User: A histidine sits on one strand of my target, an IrrE N-terminal-like domain-containing protein, facing a helix of a 78-residue minibinder.

Target sequence: MKDNIKQHALDLVKEHGTNNPFKIAKERNIELIFEDLQHIYGYYHYCRRVQLIHINCTLEEFYQLYVCAHELGHAVRHPEEDTAFLNKQTLFSTDKLEVEANTFAVELLMPDDEVYHYLRSGYTIEQIASVYGVPKRFMKYKTFNF

Starting binder: MPTPEDRYLLYDLRILIRTARQPDVLSERVIDLMQGVVDEAAAHRSSDPEARREIEEGIVELERLVEVARARRRRAEQ

Predicted starting complex, target first:
Amino acid sequence: MKDNIKQHALDLVKEHGTNNPFKIAKERNIELIFEDLQHIYGYYHYCRRVQLIHINCTLEEFYQLYVCAHELGHAVRHPEEDTAFLNKQTLFSTDKLEVEANTFAVELLMPDDEVYHYLRSGYTIEQIASVYGVPKRFMKYKTFNF
Amino acid sequence: MPTPEDRYLLYDLRILIRTARQPDVLSERVIDLMQGVVDEAAAHRSSDPEARREIEEGIVELERLVEVARARRRRAEQ
Repeated sequence: MKDNIKQHALDLVKEHGTNNPFKIAKERNIELIFEDLQHIYGYYHYCRRVQLIHINCTLEEFYQLYVCAHELGHAVRHPEEDTAFLNKQTLFSTDKLEVEANTFAVELLMPDDEVYHYLRSGYTIEQIASVYGVPKRFMKYKTFNF
Repeated sequence: MPTPEDRYLLYDLRILIRTARQPDVLSERVIDLMQGVVDEAAAHRSSDPEARREIEEGIVELERLVEVARARRRRAEQ
């Protein structure tokens, strides 16, 4: 599982020349909808062959980036599955599809060479997670190619 | 009890209605998607009275919002 998810994220970075999930989504013709979603962080919606990623515009931009990466994971890993709304209660879900999306997001946003650079510079895992706007608990999803 | 088809259609209606209530200018692709869902919902025949009522209410509201979204887009293009 983990090798398929990480490699998929890396393949997308290679294909699109960027790890920016907003740019990747646009190049893949995924509609990005920024709206006030109150307590919902974001969600993925597939309807009539259109892929949509909904992002709560009230979140700080840094967190909007993570949410987009998470929903992009749904869009590319299981494009026709409707998935749970991402919110405070579901962020740490152990549901298979949510774990896949969080793993995808972490691997997309955190290139190995940059993380290694921070580690060698004396950063703690918590500090590195903060640099990328990734919840500390999700650092367990990060893997390294040795 | 609603069928899976009822639930999928109601889900799409609810999502698109919420999306369309936002003040942002929606892309033509999203507006066309909304119209497609309206047309599909209008053709749908639910055997569950509550689902049928909710679908009919959703059609009326989403049709209205399609018109609003189109007007908003025309103003933005001027």

How do the two fit together?

Model: That histidine is the target's His45. Binder helix 1 lies across it, while helix 2 covers target Glu31, Cys47 and Arg48. All structures and binding outcomes here are computed, not measured. Each variant is compared with the running best, initially your starting binder.

User: What's the binding verdict on Ile15Lys?

Model: Unfavorable: weaker predicted binding. On helix 1, either side chain rests against target Tyr43, His45 and Phe85, but binder Tyr11 loses its contact with that phenylalanine. A long, charged side chain probably fits poorly among these rings.

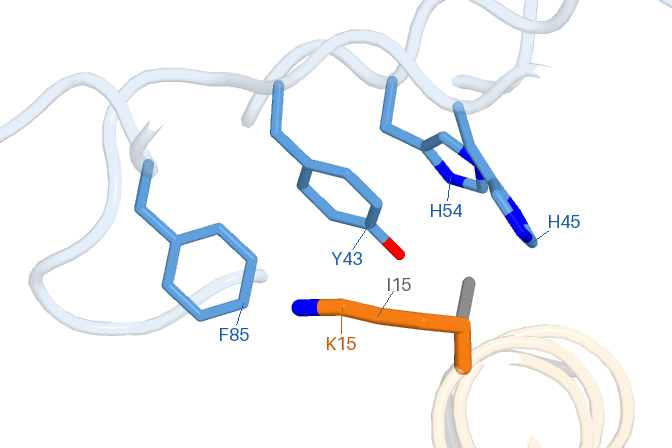
Ile15Lys, with the old side chain gray, the new one orange, and target Tyr43, His45, His54 and Phe85 blue. Only one of the repeated predictions is pictured each time, with dashes for its possible hydrogen bonds; a bond that most other predictions lack is treated as absent in the text.

User: Evaluate Ser27Pro: better binder, worse binder, or equivalent?

Model: Equivalent, by prediction. This loop serine hydrogen-bonds to target Glu31, which proline only grazes. A new contact between binder Leu16 and target His45 may offset the loss. Serine stays.

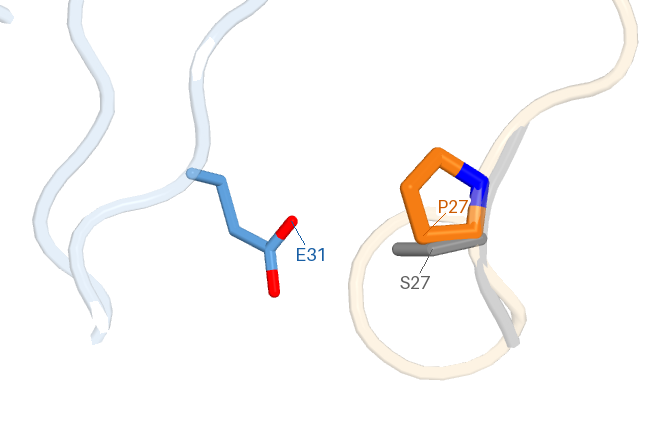
Ser27Pro beside target Glu31.

User: How does Ile15Ala change affinity for the target?

Model: It is predicted to raise it greatly. Alanine gives up isoleucine's packing and merely brushes target Tyr43 and His45, but binder Thr19 gains side-chain and backbone hydrogen bonds to target Glu35. Less bulk may let helix 1 settle in a way that neither isoleucine nor lysine allows. This variant becomes the running best.

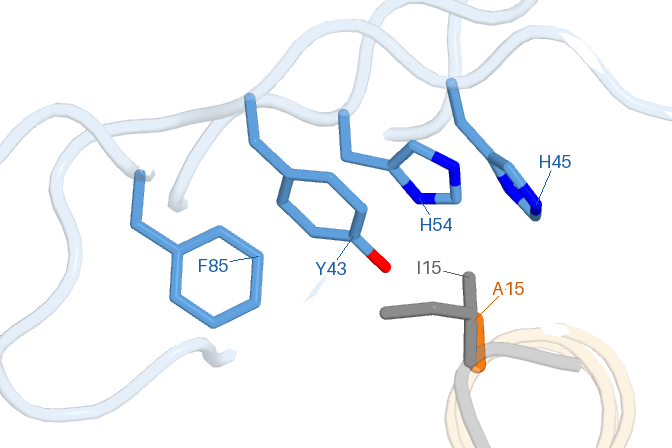
Ile15Ala with target Tyr43, His45, His54 and Phe85.

User: Estimate whether Tyr8Phe improves, impairs, or maintains binding.

Model: It is expected to impair it. Both rings, on helix 1, make only marginal contact with target Asp82, so the contacts don't explain why removing the hydroxyl matters.

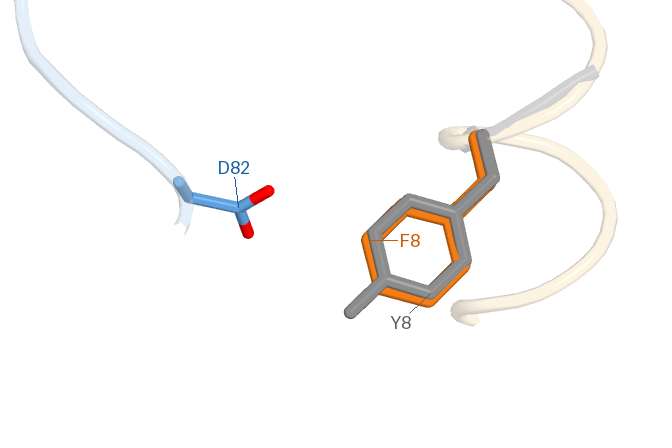
Tyr8Phe near target Asp82.

User: What's the verdict on Arg29Asp?

Model: Unfavorable: much weaker predicted binding. From helix 2, arginine forms a salt bridge with target Glu31, hydrogen-bonds to the backbone of target Asn29 and leans on target Val50. Aspartate loses all of this and puts a negative charge near the glutamate, probably repelling it.

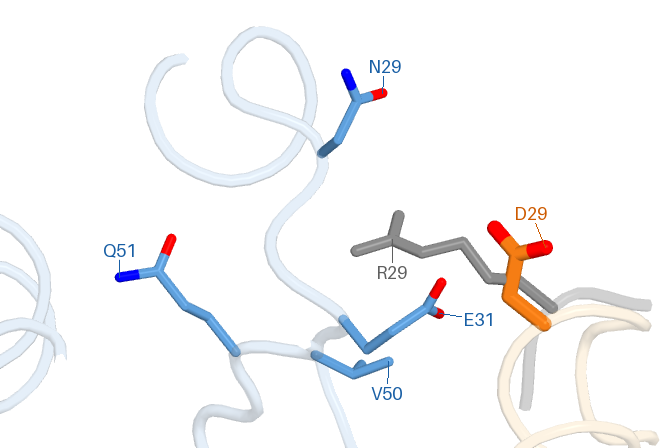
Arg29Asp with target Asn29, Glu31, Val50 and Gln51.

User: Is Asp12Glu better, worse, or equivalent?

Model: A far worse binder, as modelled. The helix 1 aspartate hydrogen-bonds to target His45 and touches target Cys47. Glutamate keeps only the cysteine contact. The charge is the same, so the extra methylene probably carries the carboxylate out of position.

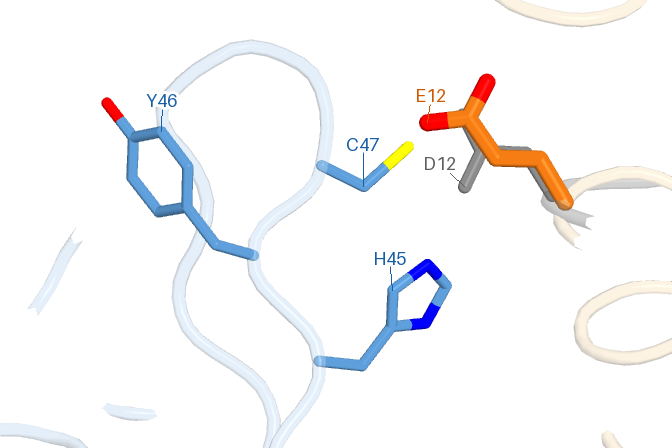
Asp12Glu with target His45, Tyr46 and Cys47.

User: How does Val30His change affinity?

Model: It sharply lowers predicted affinity. Valine on helix 2 sits against target Glu31, whereas the histidine variant cannot be placed reliably on the target. The ring may be too large for the space.

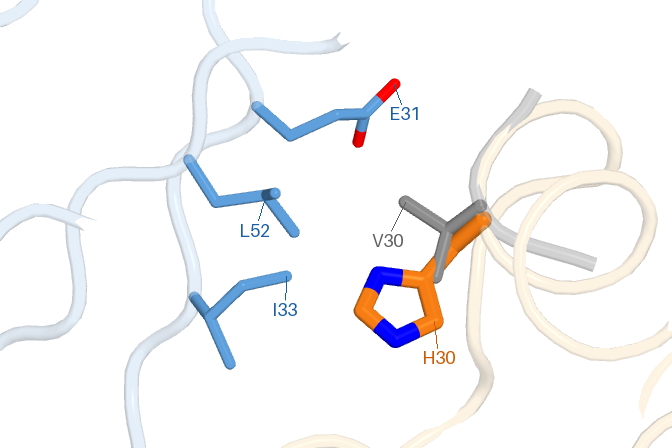
Val30His with target Glu31, Ile33 and Leu52.

User: Does Val37Tyr improve, impair, or maintain binding?

Model: It is expected to impair it severely. Tyrosine keeps this helix 2 position's contact with target Arg48 and adds target Cys47. However, binder Tyr11 leaves target Phe85, and the backbone of binder Thr19 loses its bond to target Glu35. Bulk on one helix may unseat the other.

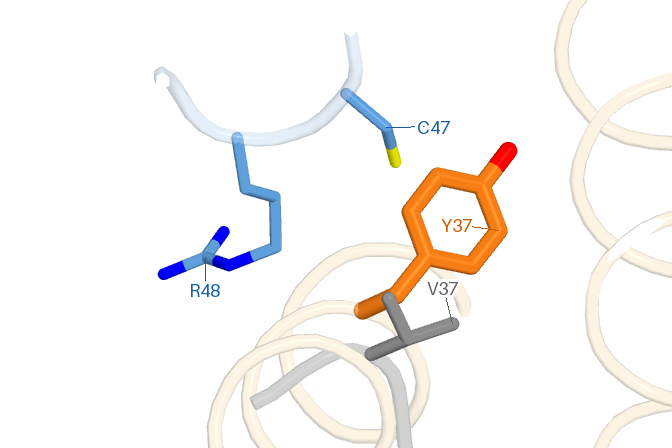
Val37Tyr with target Cys47 and Arg48.

User: What's the binding verdict on Val30Glu?

Model: Unfavorable: much weaker computed binding, with no dependable bound arrangement. An acid replacing the valine next to target Glu31 plausibly causes repulsion. Together with the histidine result, this suggests a need for something compact and nonpolar.

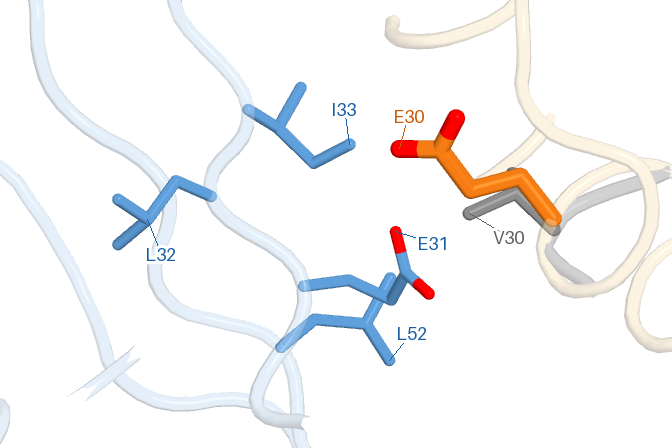
Val30Glu laid onto the earlier design's pose, with target Glu31, Leu32, Ile33 and Leu52.

User: Evaluate Leu33Asp: better, worse, or equivalent?

Model: Far worse, by prediction. Leucine on helix 2 nestles among target Cys47, Arg48, Val50 and Leu52, and with aspartate the binder's placement becomes uncertain. Burying a charge in this largely nonpolar patch is probably too costly, even with an arginine nearby.

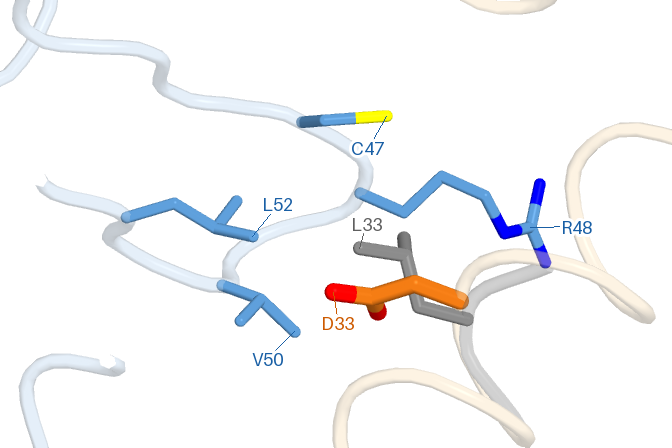
Leu33Asp laid onto the earlier design's pose, with target Cys47, Arg48, Val50 and Leu52.

User: What does Glu40Arg do to affinity?

Model: It is predicted to lower it greatly. The helix 2 glutamate forms a salt bridge with target Arg48, and the reversed charge yields no convincing complex. Repulsion between the two arginines is a likely cause.

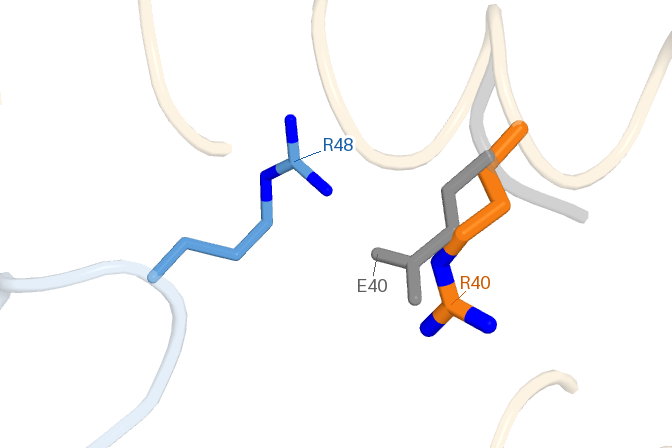
Glu40Arg with target Arg48.

User: Estimate whether Arg18Glu improves, impairs, or maintains binding.

Model: A large impairment is expected. Arginine on helix 1 hydrogen-bonds to target Tyr43. Glutamate loses that bond and just reaches target Glu35, whose matching charge may add to the penalty.

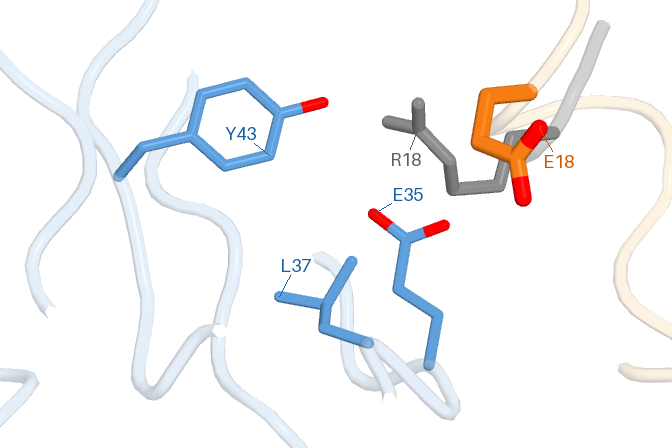
Arg18Glu with target Glu35, Leu37 and Tyr43.

User: What's the verdict on Thr19Ala?

Model: Favorable: stronger predicted binding. Alanine drops threonine's contact with target Ile33 and its side-chain bond to target Glu35, but keeps the backbone bond to that glutamate. Binder Arg18 also gains contact with target Leu37, so a smaller residue may again help helix 1 settle. Thr19Ala joins Ile15Ala in the running best.

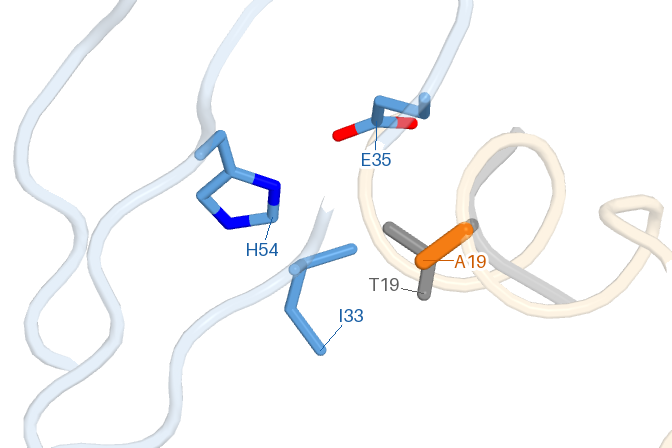
Thr19Ala with target Ile33, Glu35 and His54.

User: Is Arg29Met a better binder, a worse one, or equivalent?

Model: Worse, as modelled. Methionine lies against target Glu31 and Val50 but cannot make arginine's salt bridge or its bond to the backbone of target Asn29. Binder Arg18 also parts from target Leu37. Packing without repulsion may explain why the loss is milder than with aspartate.

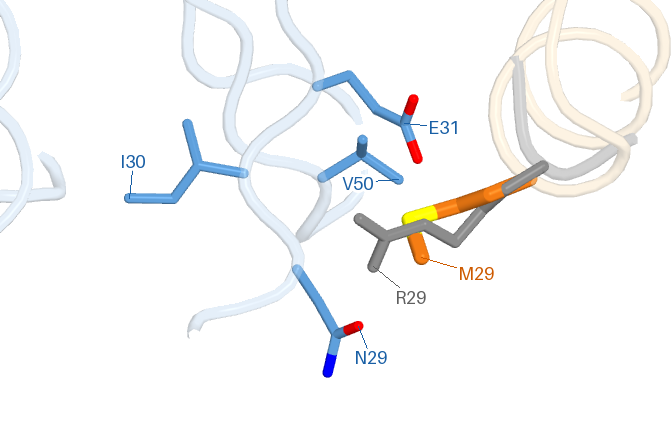
Arg29Met with target Asn29, Ile30, Glu31 and Val50.

User: How does Glu40Tyr change affinity?

Model: It leaves predicted affinity about the same. The salt bridge to target Arg48 disappears, and tyrosine scarcely meets that residue. The bridge therefore seems dispensable, which points to the added positive charge as the trouble with Glu40Arg. Glutamate stays.

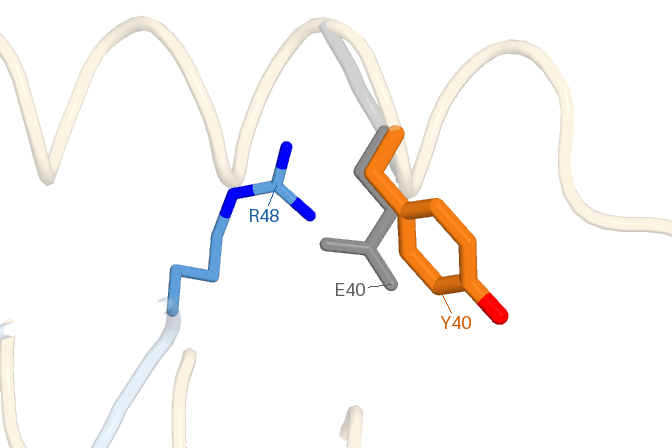
Glu40Tyr with target Arg48.

User: Does Tyr8Lys improve, impair, or maintain binding?

Model: It is expected to improve it. Where tyrosine only skims target Asp82, lysine forms a salt bridge with it and hydrogen-bonds to the backbone of target Tyr46. A flexible chain with a positive tip seems to suit this spot better than either aromatic ring. Although binder Arg29 loses some packing against target Asn29, this variant becomes the running best.

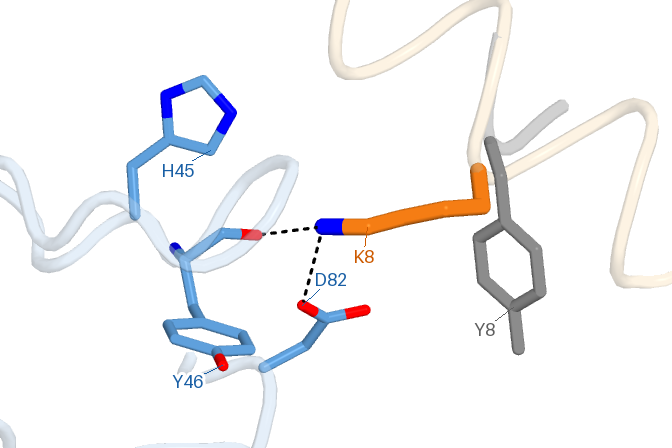
Tyr8Lys with target His45, Tyr46 and Asp82.

User: What's the binding verdict on Asp12Ser?

Model: Unfavorable: weaker computed binding. Serine keeps the hydrogen bond to target His45 but loses aspartate's contact with target Cys47, suggesting that the bond alone is not enough.

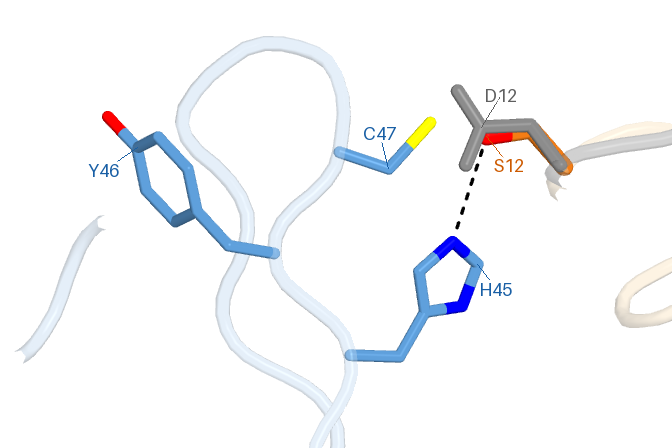
Asp12Ser with target His45, Tyr46 and Cys47.

User: Evaluate Asp12Asn: better, worse, or equivalent?

Model: Equivalent, by prediction. Asparagine preserves both the bond to target His45 and the contact with target Cys47. Nearby, binder Lys8 trades its bond to target Tyr46 for contact with target Phe85, and binder Tyr11 trades packing against target Tyr43 and His45 for a hydrogen bond to target Asp82. Size and hydrogen bonding appear to matter more than charge at position 12. Aspartate stays.

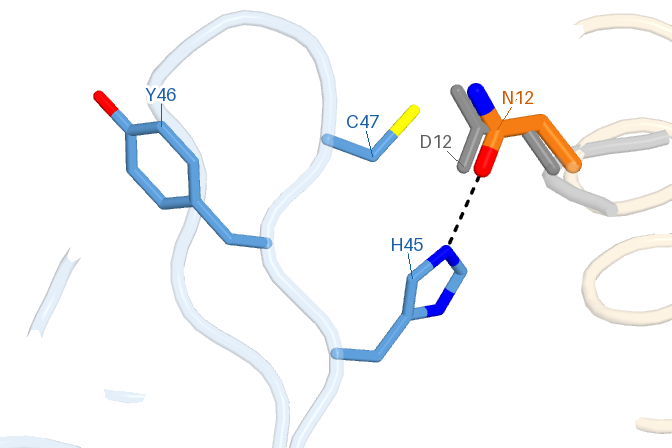
Asp12Asn with target His45, Tyr46 and Cys47.

User: Which design is best overall?

Model: Tyr8Lys+Ile15Ala+Thr19Ala. It is predicted to bind far better than the start, and its interface is modelled with confidence.

Final binder: MPTPEDRKLLYDLRALIRAARQPDVLSERVIDLMQGVVDEAAAHRSSDPEARREIEEGIVELERLVEVARARRRRAEQ

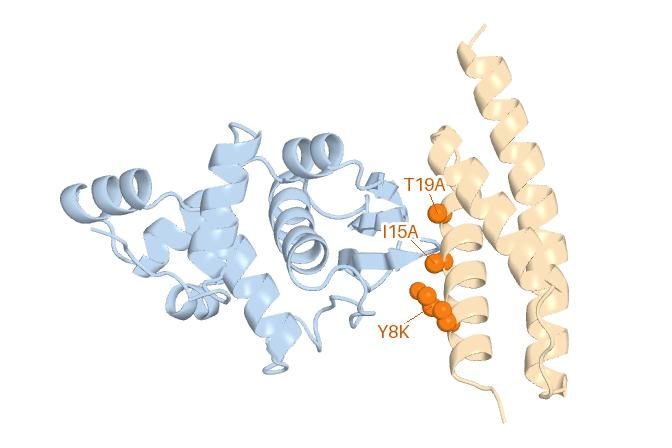
The final complex, with the target pale blue, the binder pale orange, and the side chains of Tyr8Lys+Ile15Ala+Thr19Ala as orange spheres.

User: What does this target want from a binder?

Model: On helix 1, the predictions favor lysine at position 8 to pair with target Asp82, and aspartate or asparagine at 12 to reach both target His45 and Cys47. They prefer alanine at 15 and 19, even though larger residues there make more contacts of their own. Binder Tyr11, never itself substituted, covers target Tyr43, His45 and Phe85, while binder Arg18 lies along target Glu35 and Leu37.

On helix 2, they favor arginine at 29 for target Glu31 and Asn29, compact valines at 30 and 37, and leucine at 33 for the patch around target Val50 and Leu52. Position 40 accepts glutamate or tyrosine.

They disfavor acids at binder positions 18, 29, 30 and 33, a positive charge at 40, a longer or shorter side chain at 12, and bulk at 15, 30 or 37.